Reading an antibody interface, one candidate at a time

The target is a cytoplasmic protein from Gammaproteobacteria, or possibly one domain of it.

Target sequence: MNNFDQTDVIDAHKFSNYHRHILRDSPFCGCFYCLDIFDYKNIQDWCDDGNTALCPNCSIDAIISLKSDDLITQEFLKAMQKYWF

The binder is an antibody Fv, made of the variable domains of a heavy chain (HC) and a light chain (LC), each numbered sequentially.

Starting design: VH: EVQLVESGGGLVQPGGSLRLSCAASGFTDSSDTANWVRQAPGKGLEWVSYISAQGGTIYYADSVKGRFTISRDNAKNSLYLQMNSLRAEDTAVYYCARFLYRRRLGILSDHWGQGTLVTVSS VL: DIQLTQSPSSLSASVGDRVTITCQASQDVGRFLNWYQQKPGKAPKLLIYDASKLYTGVPSRFSGSGSGTDFTFTISSLQPEDIATYYCQQKRSNRSRTFGGGTKVEIK

Predicted complex (target, then binder):
């Protein structure tokens, strides 16, 4: 049973840019290119005039805010990877 | 069009220093990552160093750690490699390589210079 | 720390032959493996990224497949201009971007 569908995967992409303030308050950040999950504080590089995060592991602008790092969240990141990459 | 031009190579004695530069033109985005990669004569490619878009993250191969320093100046669109305590085994052609992948913009590009030769010999 | 073992180290084939090169990673790299072509005296050029995706401007006779630790690069019909050394490269993370030992391809 999915707790998300393809519409959720498509819609989440708009939260992958101009999101610095959102990420700052997030318990987790996730990259849907390399699937790494990390703390906001690990983000060392930004684009779009400092507003969009670059992944600290792979450098791709594919970061979204996450509420957890559980299995459902990890599967969501994998679904994002499959659709967008 | 993007072009990368390395410079600063030459002949140097063991223990000496050189500074390599890589000037880029045609780049319109400074969110790329950059690497130095070297190739000893007749040998394969060896990764040397990495620097992130704003220099927040820097990594080195074990063989050069403590002796080489990568840096970048985005205002000048330039990448540098300071090489100290050079050894004979550092003799190679040194390439700069810049990689840009902007998912939102649909951009993926990989660019290499033509290389600059460093010879470490007495 | 991720080592890449390419096979074979060299090969010789005729124009029109199918050429296959393998790359084996010491650790799981997912699909984050590139294939480069390097002609004598020239810089490497990216052919395949993310295991199977063709880089812009690269002829369709070049292809790649695999994931995890086992990867294959194929030239479907070898051309004279394909004389080069081919390298796999892993990009699992920014901390290391190791290359395979290379495969020298020659025309018989």
């Amino acid at each position: 049973m999915n707790n998300f569908d393809q519409t959720d995967v498509i819609d989440a992409h708009k939260f992958s840019n101009y999101h610095r303030h959102i990420l700052r308050d997030s318990p987790f950040c996730g990259c849907f290119y390399c699937l790494d999950i990390f703390d906001y504080k690990n983000i060392q590089d930004w684009c779009d005039d400092g507003n969009t995060a670059l992944c600290p592991n792979c450098s791709i602008d594919a970061i979204i805010s996450l509420k957890s790092d559980d299995l459902i969240t990890q599967e969501f990141l994998k679904a994002m990877q499959k659709y967008w990459f | 069009e993007v072009q990368l031009v390395e410079s600063g190579g030459g002949l140097v004695q063991p223990g000496g220093s050189l500074r390599l530069s890589c000037a880029a033109s045609g780049f319109t985005d400074s969110s790329d990552t950059a690497n130095w990669v070297r190739q000893a004569p007749g040998k394969g490619l060896e990764w040397v160093s990495y620097i992130s878009a704003q220099g927040g993250t820097i990594y080195y191969a074990d063989s050069v750690k403590g002796r080489f320093t990568i840096s970048r100046d985005n205002a000048k669109n330039s990448l540098y490699l300071q090489m100290n305590s050079l050894r004979a085994e550092d003799t190679a052609v040194y390439y700069c390589a810049r990689f840009l992948y902007r998912r939102r913009l649909g951009i993926l590009s990989d660019h290499w210079g033509q290389g600059t030769l460093v010879t470490v010999s007495s | 720390d991720i080592q890449l073992t390419q096979s074979p180290s060299s090969l010789s084939a005729s124009v029109g032959d199918r050429v296959t090169i393998t790359c084996q990673a010491s650790q799981d790299v997912g699909r984050f493996l590139n294939w480069y072509q390097q002609k004598p005296g020239k810089a490497p050029k990216l052919l395949i990224y993310d295991a199977s995706k063709l880089y812009t401007g690269v002829p369709s006779r070049f292809s790649g497949s695999g994931s995890g630790t086992d990867f294959t690069f194929t030239i479907s019909s070898l051309q004279p201009e394909d004389i080069a050394t081919y390298y796999c490269q892993q990009k699992r993370s920014n901390r290391s971007r190791t290359f395979g030992g290379g495969t020298k391809v020659e025309i018989k």

The site lies mostly in loops. It includes the target's acidic Asp45, Asp48 and Asp61, polar Asn57 and Ser59, and aromatic Tyr33 and Phe85. Binder residues below carry HC or LC, and numbered residues without either belong to the target. All structures and binding effects here are inferred by computation, not observed.

What is the predicted net effect on binding of changing LC phenylalanine 32 to methionine in the starting design?

Result: A net loss. This CDR-L1 residue lies against Tyr33 and Cys34 before and after. A flexible chain may fit there less snugly than a flat ring, though contacts also shift farther away, where HC Arg102 loses its salt bridge to Asp48. The starting design remains the best design so far.

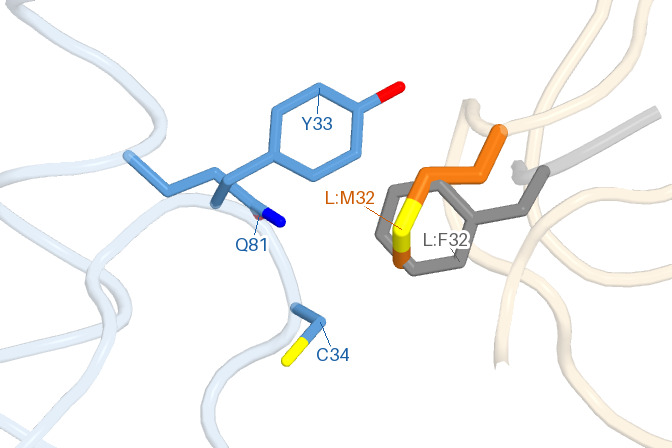
LC phenylalanine 32 to methionine beside Tyr33, Cys34 and Gln81, with the old side chain gray, the new one orange and target residues blue. Here and below, any dashes link polar atoms that lie close in one sampled model; the text follows the consensus of the predictions, so the two can differ.

Which is predicted to bind more strongly, the best design so far or a candidate with HC alanine 53 to arginine and HC arginine 104 to leucine?

Result: The best design so far, by a wide margin. In CDR-H2, HC Ala53 only grazes Asp45 and Leu54, while the arginine presses against Leu54. In CDR-H3, HC Leu104 keeps contact with Asn17 and reaches His13, but cannot form the old salt bridge to Asp48. Either mutation could be responsible, and neither is kept.

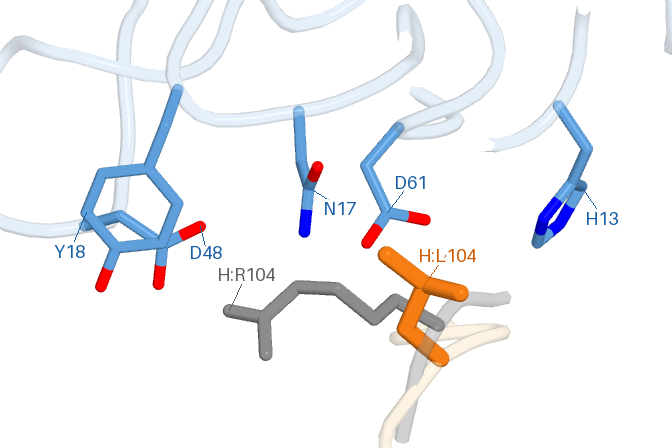
HC arginine 104 to leucine, with His13, Asn17 and Asp48.

What happens to predicted binding with HC tyrosine 101 to lysine?

Result: It likely falls sharply. The CDR-H3 tyrosine nestles among Tyr33, Ile60 and Phe85, and lysine holds on to Tyr33 and Ile60 only. A charged, flexible side chain is probably a poor substitute for a ring in such greasy surroundings. The mutation is dropped.

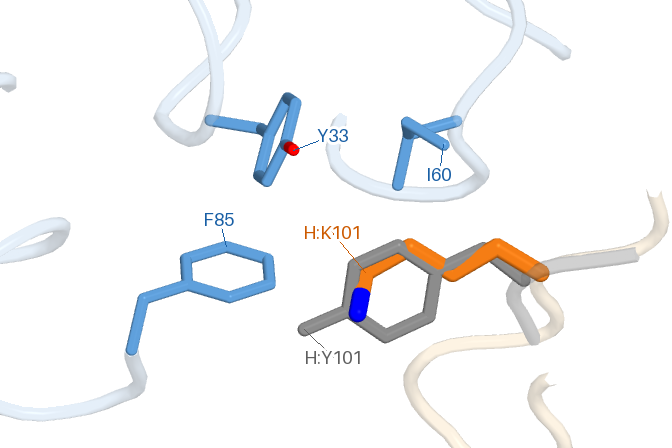
HC tyrosine 101 to lysine, with Tyr33, Ile60 and Phe85.

Is HC tyrosine 101 to histidine, together with HC arginine 104 to leucine, likely to harm binding?

Result: No, the pair is predicted to be about neutral. Histidine also misses Phe85, so that lost contact alone hardly explains the lysine result. Keeping a largely uncharged ring may matter more. HC Leu104 again gives up the Asp48 salt bridge, which seems dispensable in this combination. The best design so far stands.

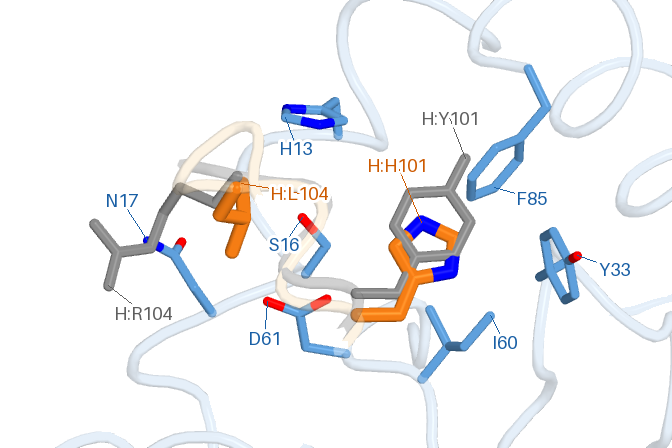
HC tyrosine 101 to histidine and HC arginine 104 to leucine, with Asn17, Tyr33, Ile60 and Phe85.

What net effect is expected from HC serine 31 to tyrosine with LC arginine 97 to leucine?

Result: A net loss in predicted binding. The CDR-H1 serine brushes Cys47 and Leu54, whereas tyrosine settles against Trp46 and Cys47. LC position 97, in CDR-L3, makes no lasting target contact either way. Meanwhile CDR-H2 loses hydrogen bonds to Asp45 and Ser59. The cost cannot be assigned to one mutation, and both are set aside.

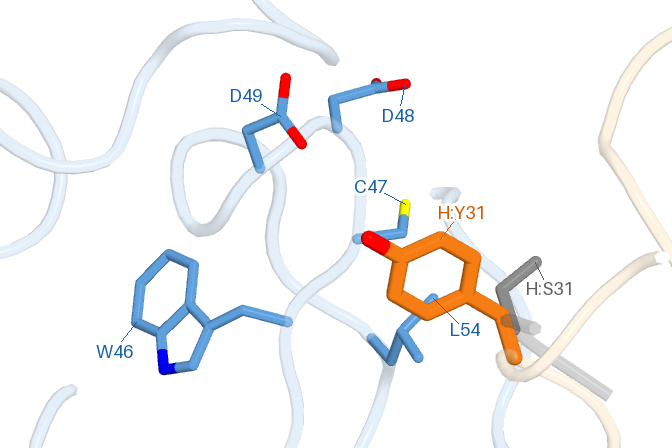
HC serine 31 to tyrosine, with Trp46, Cys47 and Leu54.

How does a candidate with HC arginine 102 to tyrosine and LC serine 93 to tryptophan rank against the best design so far?

Result: It is predicted to bind far more weakly. HC Arg102 forms salt bridges with Asp48 and Asp61, while tyrosine retains only the contact with Cys47. In CDR-L3, tryptophan replaces a glancing touch on Asn57 with packing against Asn57 and Cys34, but neighboring LC Asn94 loses its backbone-to-backbone bond to Asn57. Lost charge pairing and added bulk may both contribute. Neither mutation is kept.

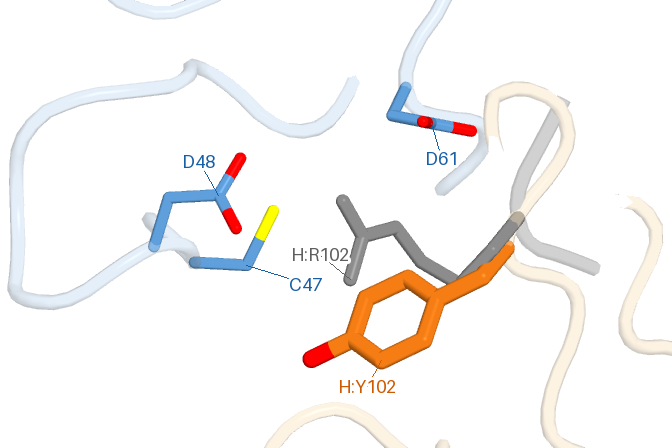
HC arginine 102 to tyrosine, with Cys47, Asp48 and Asp61.

What does HC arginine 103 to isoleucine do to predicted binding?

Result: It likely goes up. The CDR-H3 arginine lies against Trp84 and Phe85 and hydrogen-bonds to the Trp84 backbone. Isoleucine gives up Trp84 but packs among His13, Ile60, Asp61 and Phe85, preserving the backbone hydrogen bond to Asp61. A compact hydrophobic side chain seems to fill this recess better. The candidate becomes the best design so far.

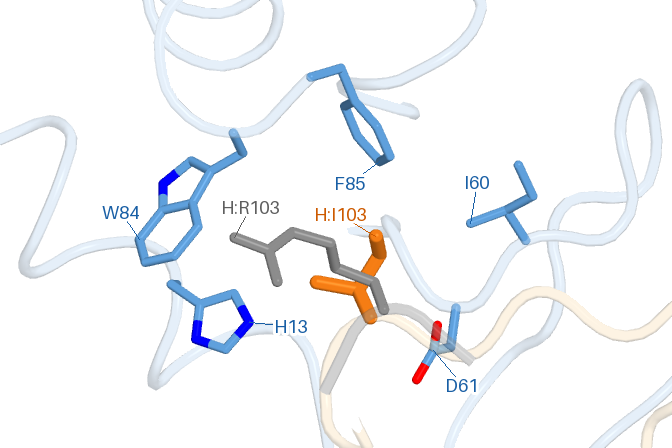
HC arginine 103 to isoleucine, with His13, Ile60, Asp61, Trp84 and Phe85.

Is HC alanine 53 to isoleucine likely to harm binding?

Result: Yes, the predicted harm is large. Isoleucine makes fuller contact with Leu54 than alanine does, yet the HC Gly56 backbone loses its hydrogen bond to Asp45. Extra bulk may disturb how CDR-H2 sits, which would also fit the earlier candidate with arginine here. Alanine stays.

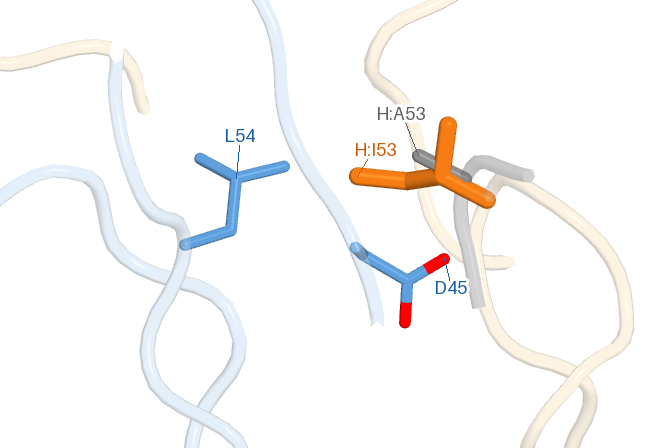
HC alanine 53 to isoleucine, with Asp45 and Leu54.

What is the predicted net effect of HC serine 52 to aspartate?

Result: A net loss in binding. This CDR-H2 serine hydrogen-bonds to Asp45, and aspartate instead puts one negative charge beside another. The HC Ala53 backbone gains a bond to Asp45 as HC Gly56 loses its own. Repulsion is the likely cause, and serine is retained.

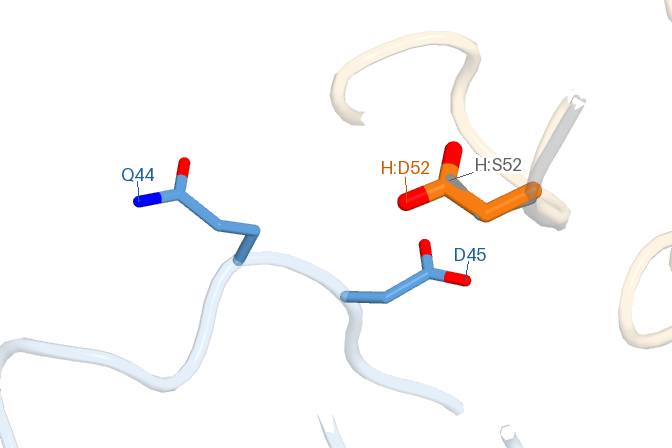
HC serine 52 to aspartate, with Gln44 and Asp45.

Which should bind more strongly, the best design so far or a candidate with LC arginine 31 to methionine and LC phenylalanine 32 to methionine?

Result: The candidate appears stronger in the prediction. In CDR-L1, LC Met31 trades arginine's hydrogen bond to Gln81 for wider packing across Tyr33, Gln81 and Phe85, a sensible match for aromatic rings. LC Met32 stays against Tyr33 and Cys34, and CDR-L3 gains hydrogen bonds to Asn57. LC Met32 alone was unfavorable in the starting design, so its effect may depend on context, or its partner may outweigh it. Both mutations are carried forward.

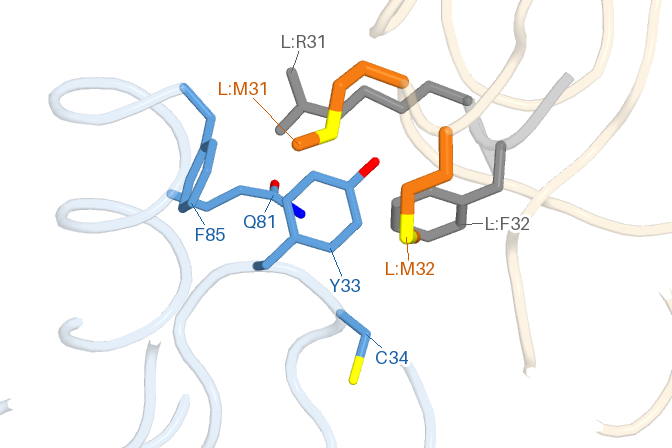
LC arginine 31 to methionine and LC phenylalanine 32 to methionine, with Tyr33, Cys34, Gln81 and Phe85.

What happens to predicted binding with HC tyrosine 50 to phenylalanine and HC glycine 106 to arginine?

Result: It likely rises. Removing the hydroxyl in CDR-H2 costs a hydrogen bond to Ser59, leaving only a faint contact. HC position 106, in CDR-H3, has no persistent target contact as either residue. The contacts do not explain the gain. Both mutations join the best design so far.

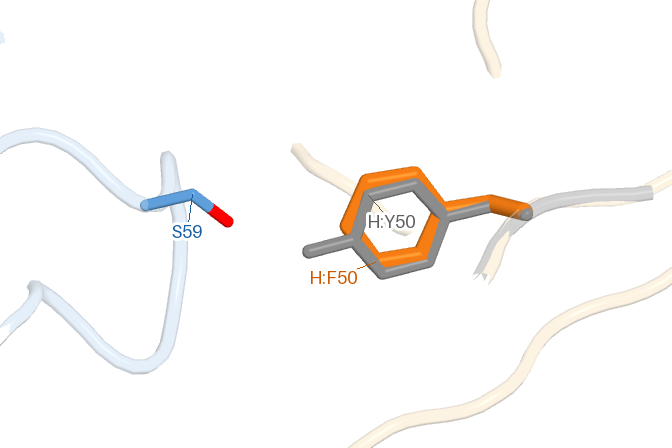
HC tyrosine 50 to phenylalanine, with Ser59.

Would HC alanine 53 to histidine, with LC asparagine 94 to serine, be expected to harm binding?

Result: Yes, it is likely harmful. Histidine leans on Leu54, as the other large residues here do. LC Asn94 hydrogen-bonds to Ser59 and the backbones of Pro56 and Asn57, and touches Cys58, while the shorter serine engages only Asn57. LC Lys91 also loses its bond to Tyr33. Crowding and reduced reach are both plausible causes, and the pair is dropped.

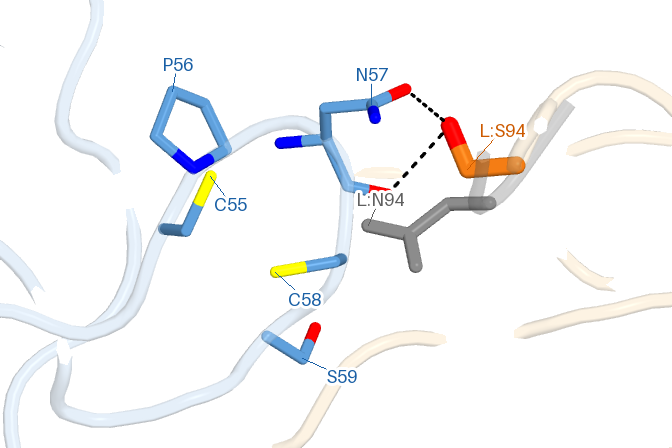
LC asparagine 94 to serine, with Pro56, Asn57, Cys58 and Ser59.

What net effect is predicted for HC threonine 57 to tyrosine with HC arginine 102 to glutamine?

Result: A net loss in binding. The CDR-H2 threonine scarcely meets the target, whereas tyrosine packs along Gln44, Asp45, Cys55 and Pro56 and hydrogen-bonds to the target backbone. HC Gln102 still touches Asp61 but forms no salt bridges. Their loss may outweigh the new contacts, although neither mutation is tested alone. Neither is kept.

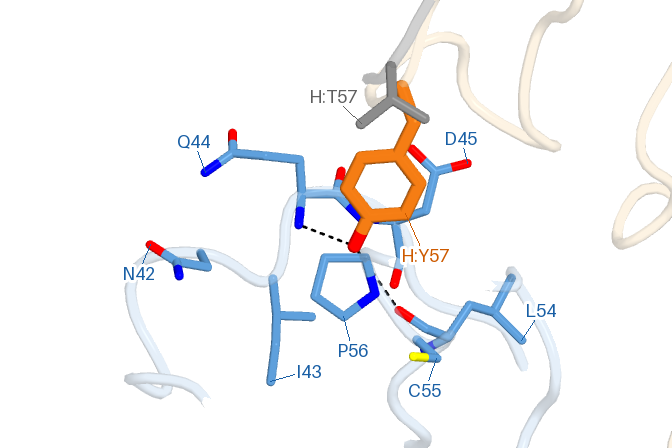
HC threonine 57 to tyrosine, with Gln44, Asp45, Leu54, Cys55 and Pro56.

How does a candidate with LC lysine 91 to isoleucine and LC asparagine 94 to leucine rank?

Result: The best design so far is predicted to bind more strongly. In CDR-L3, isoleucine cannot make lysine's hydrogen bond to Tyr33. Leucine still rests on Asn57 and Cys58 but loses all of asparagine's hydrogen bonds. Similar size seems no substitute for polar partners, and both mutations are discarded.

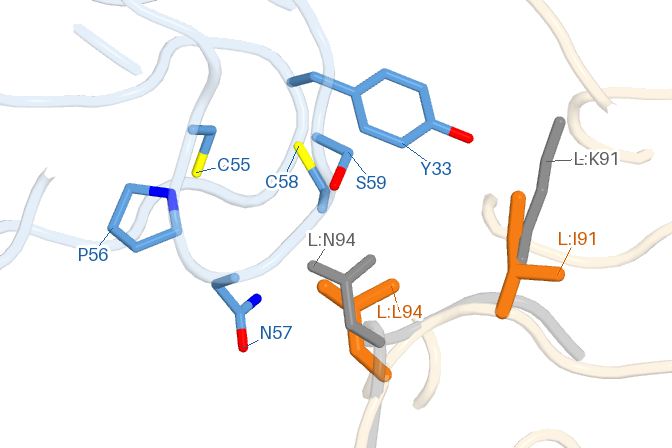
LC lysine 91 to isoleucine and LC asparagine 94 to leucine, with Tyr33, Asn57, Cys58 and Ser59.

What happens to predicted binding when LC lysine 91 to arginine accompanies LC asparagine 94 to leucine?

Result: It likely goes down. Arginine preserves the charge but merely skims Tyr33, Cys58 and Ile60, without the hydrogen bond. LC Leu94 again offers packing alone. Both candidates with that leucine also lose the Tyr33 bond, so the effects cannot be separated. This pair is not kept.

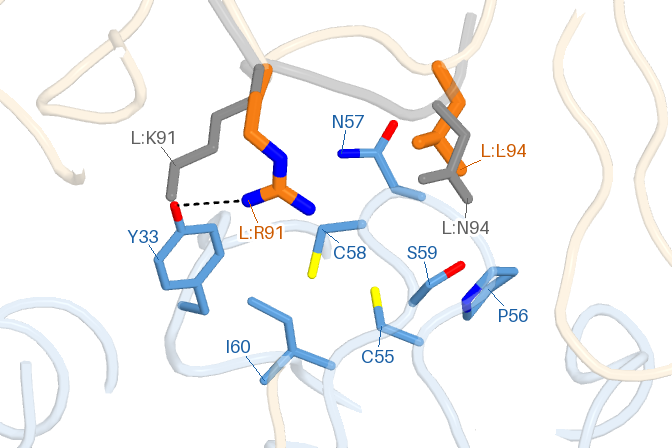
LC lysine 91 to arginine and LC asparagine 94 to leucine, with Tyr33, Asn57, Cys58 and Ile60.

The overall best design carries HC tyrosine 50 to phenylalanine, HC arginine 103 to isoleucine, HC glycine 106 to arginine, LC arginine 31 to methionine and LC phenylalanine 32 to methionine. It is predicted to bind far better than the starting design, with a confidently modelled interface.

Final design: VH: EVQLVESGGGLVQPGGSLRLSCAASGFTDSSDTANWVRQAPGKGLEWVSFISAQGGTIYYADSVKGRFTISRDNAKNSLYLQMNSLRAEDTAVYYCARFLYRIRLRILSDHWGQGTLVTVSS VL: DIQLTQSPSSLSASVGDRVTITCQASQDVGMMLNWYQQKPGKAPKLLIYDASKLYTGVPSRFSGSGSGTDFTFTISSLQPEDIATYYCQQKRSNRSRTFGGGTKVEIK

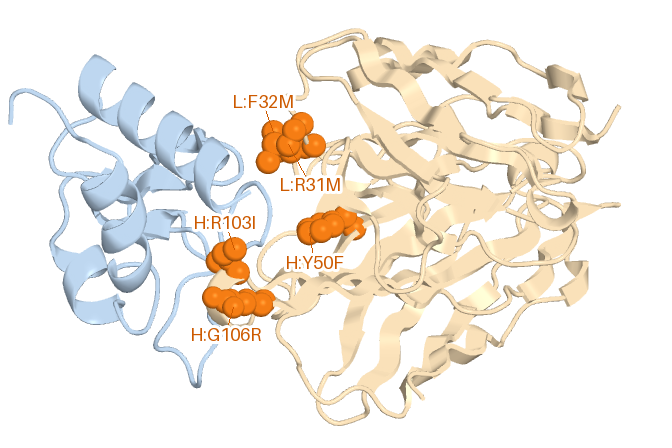
The final complex, with the target pale blue, the binder pale orange and side chains that differ from the start as orange spheres.

What, then, does this target want? Around Tyr33, Ile60 and Phe85, the predictions favor uncharged packing: a ring at HC 101, a compact hydrophobic residue at HC 103, and methionines at LC 31 and LC 32 taken as a pair. Toward Asp48 and Asp61 they favor keeping HC Arg102, while the HC Arg104 salt bridge appears more negotiable. HC Phe50 and HC Arg106 are favored together, for reasons that remain unclear.

The polar parts of the site appear to need well-placed hydrogen bonds: HC Ser52 and the CDR-H2 backbone to Asp45, LC Lys91 and LC Asp50 to Tyr33, and LC Asn94 to the stretch from Pro56 to Ser59. The predictions argue against bulk at HC 53, a negative charge at HC 52, lysine at HC 101, and trading salt bridges or the CDR-L3 hydrogen bonds merely for packing.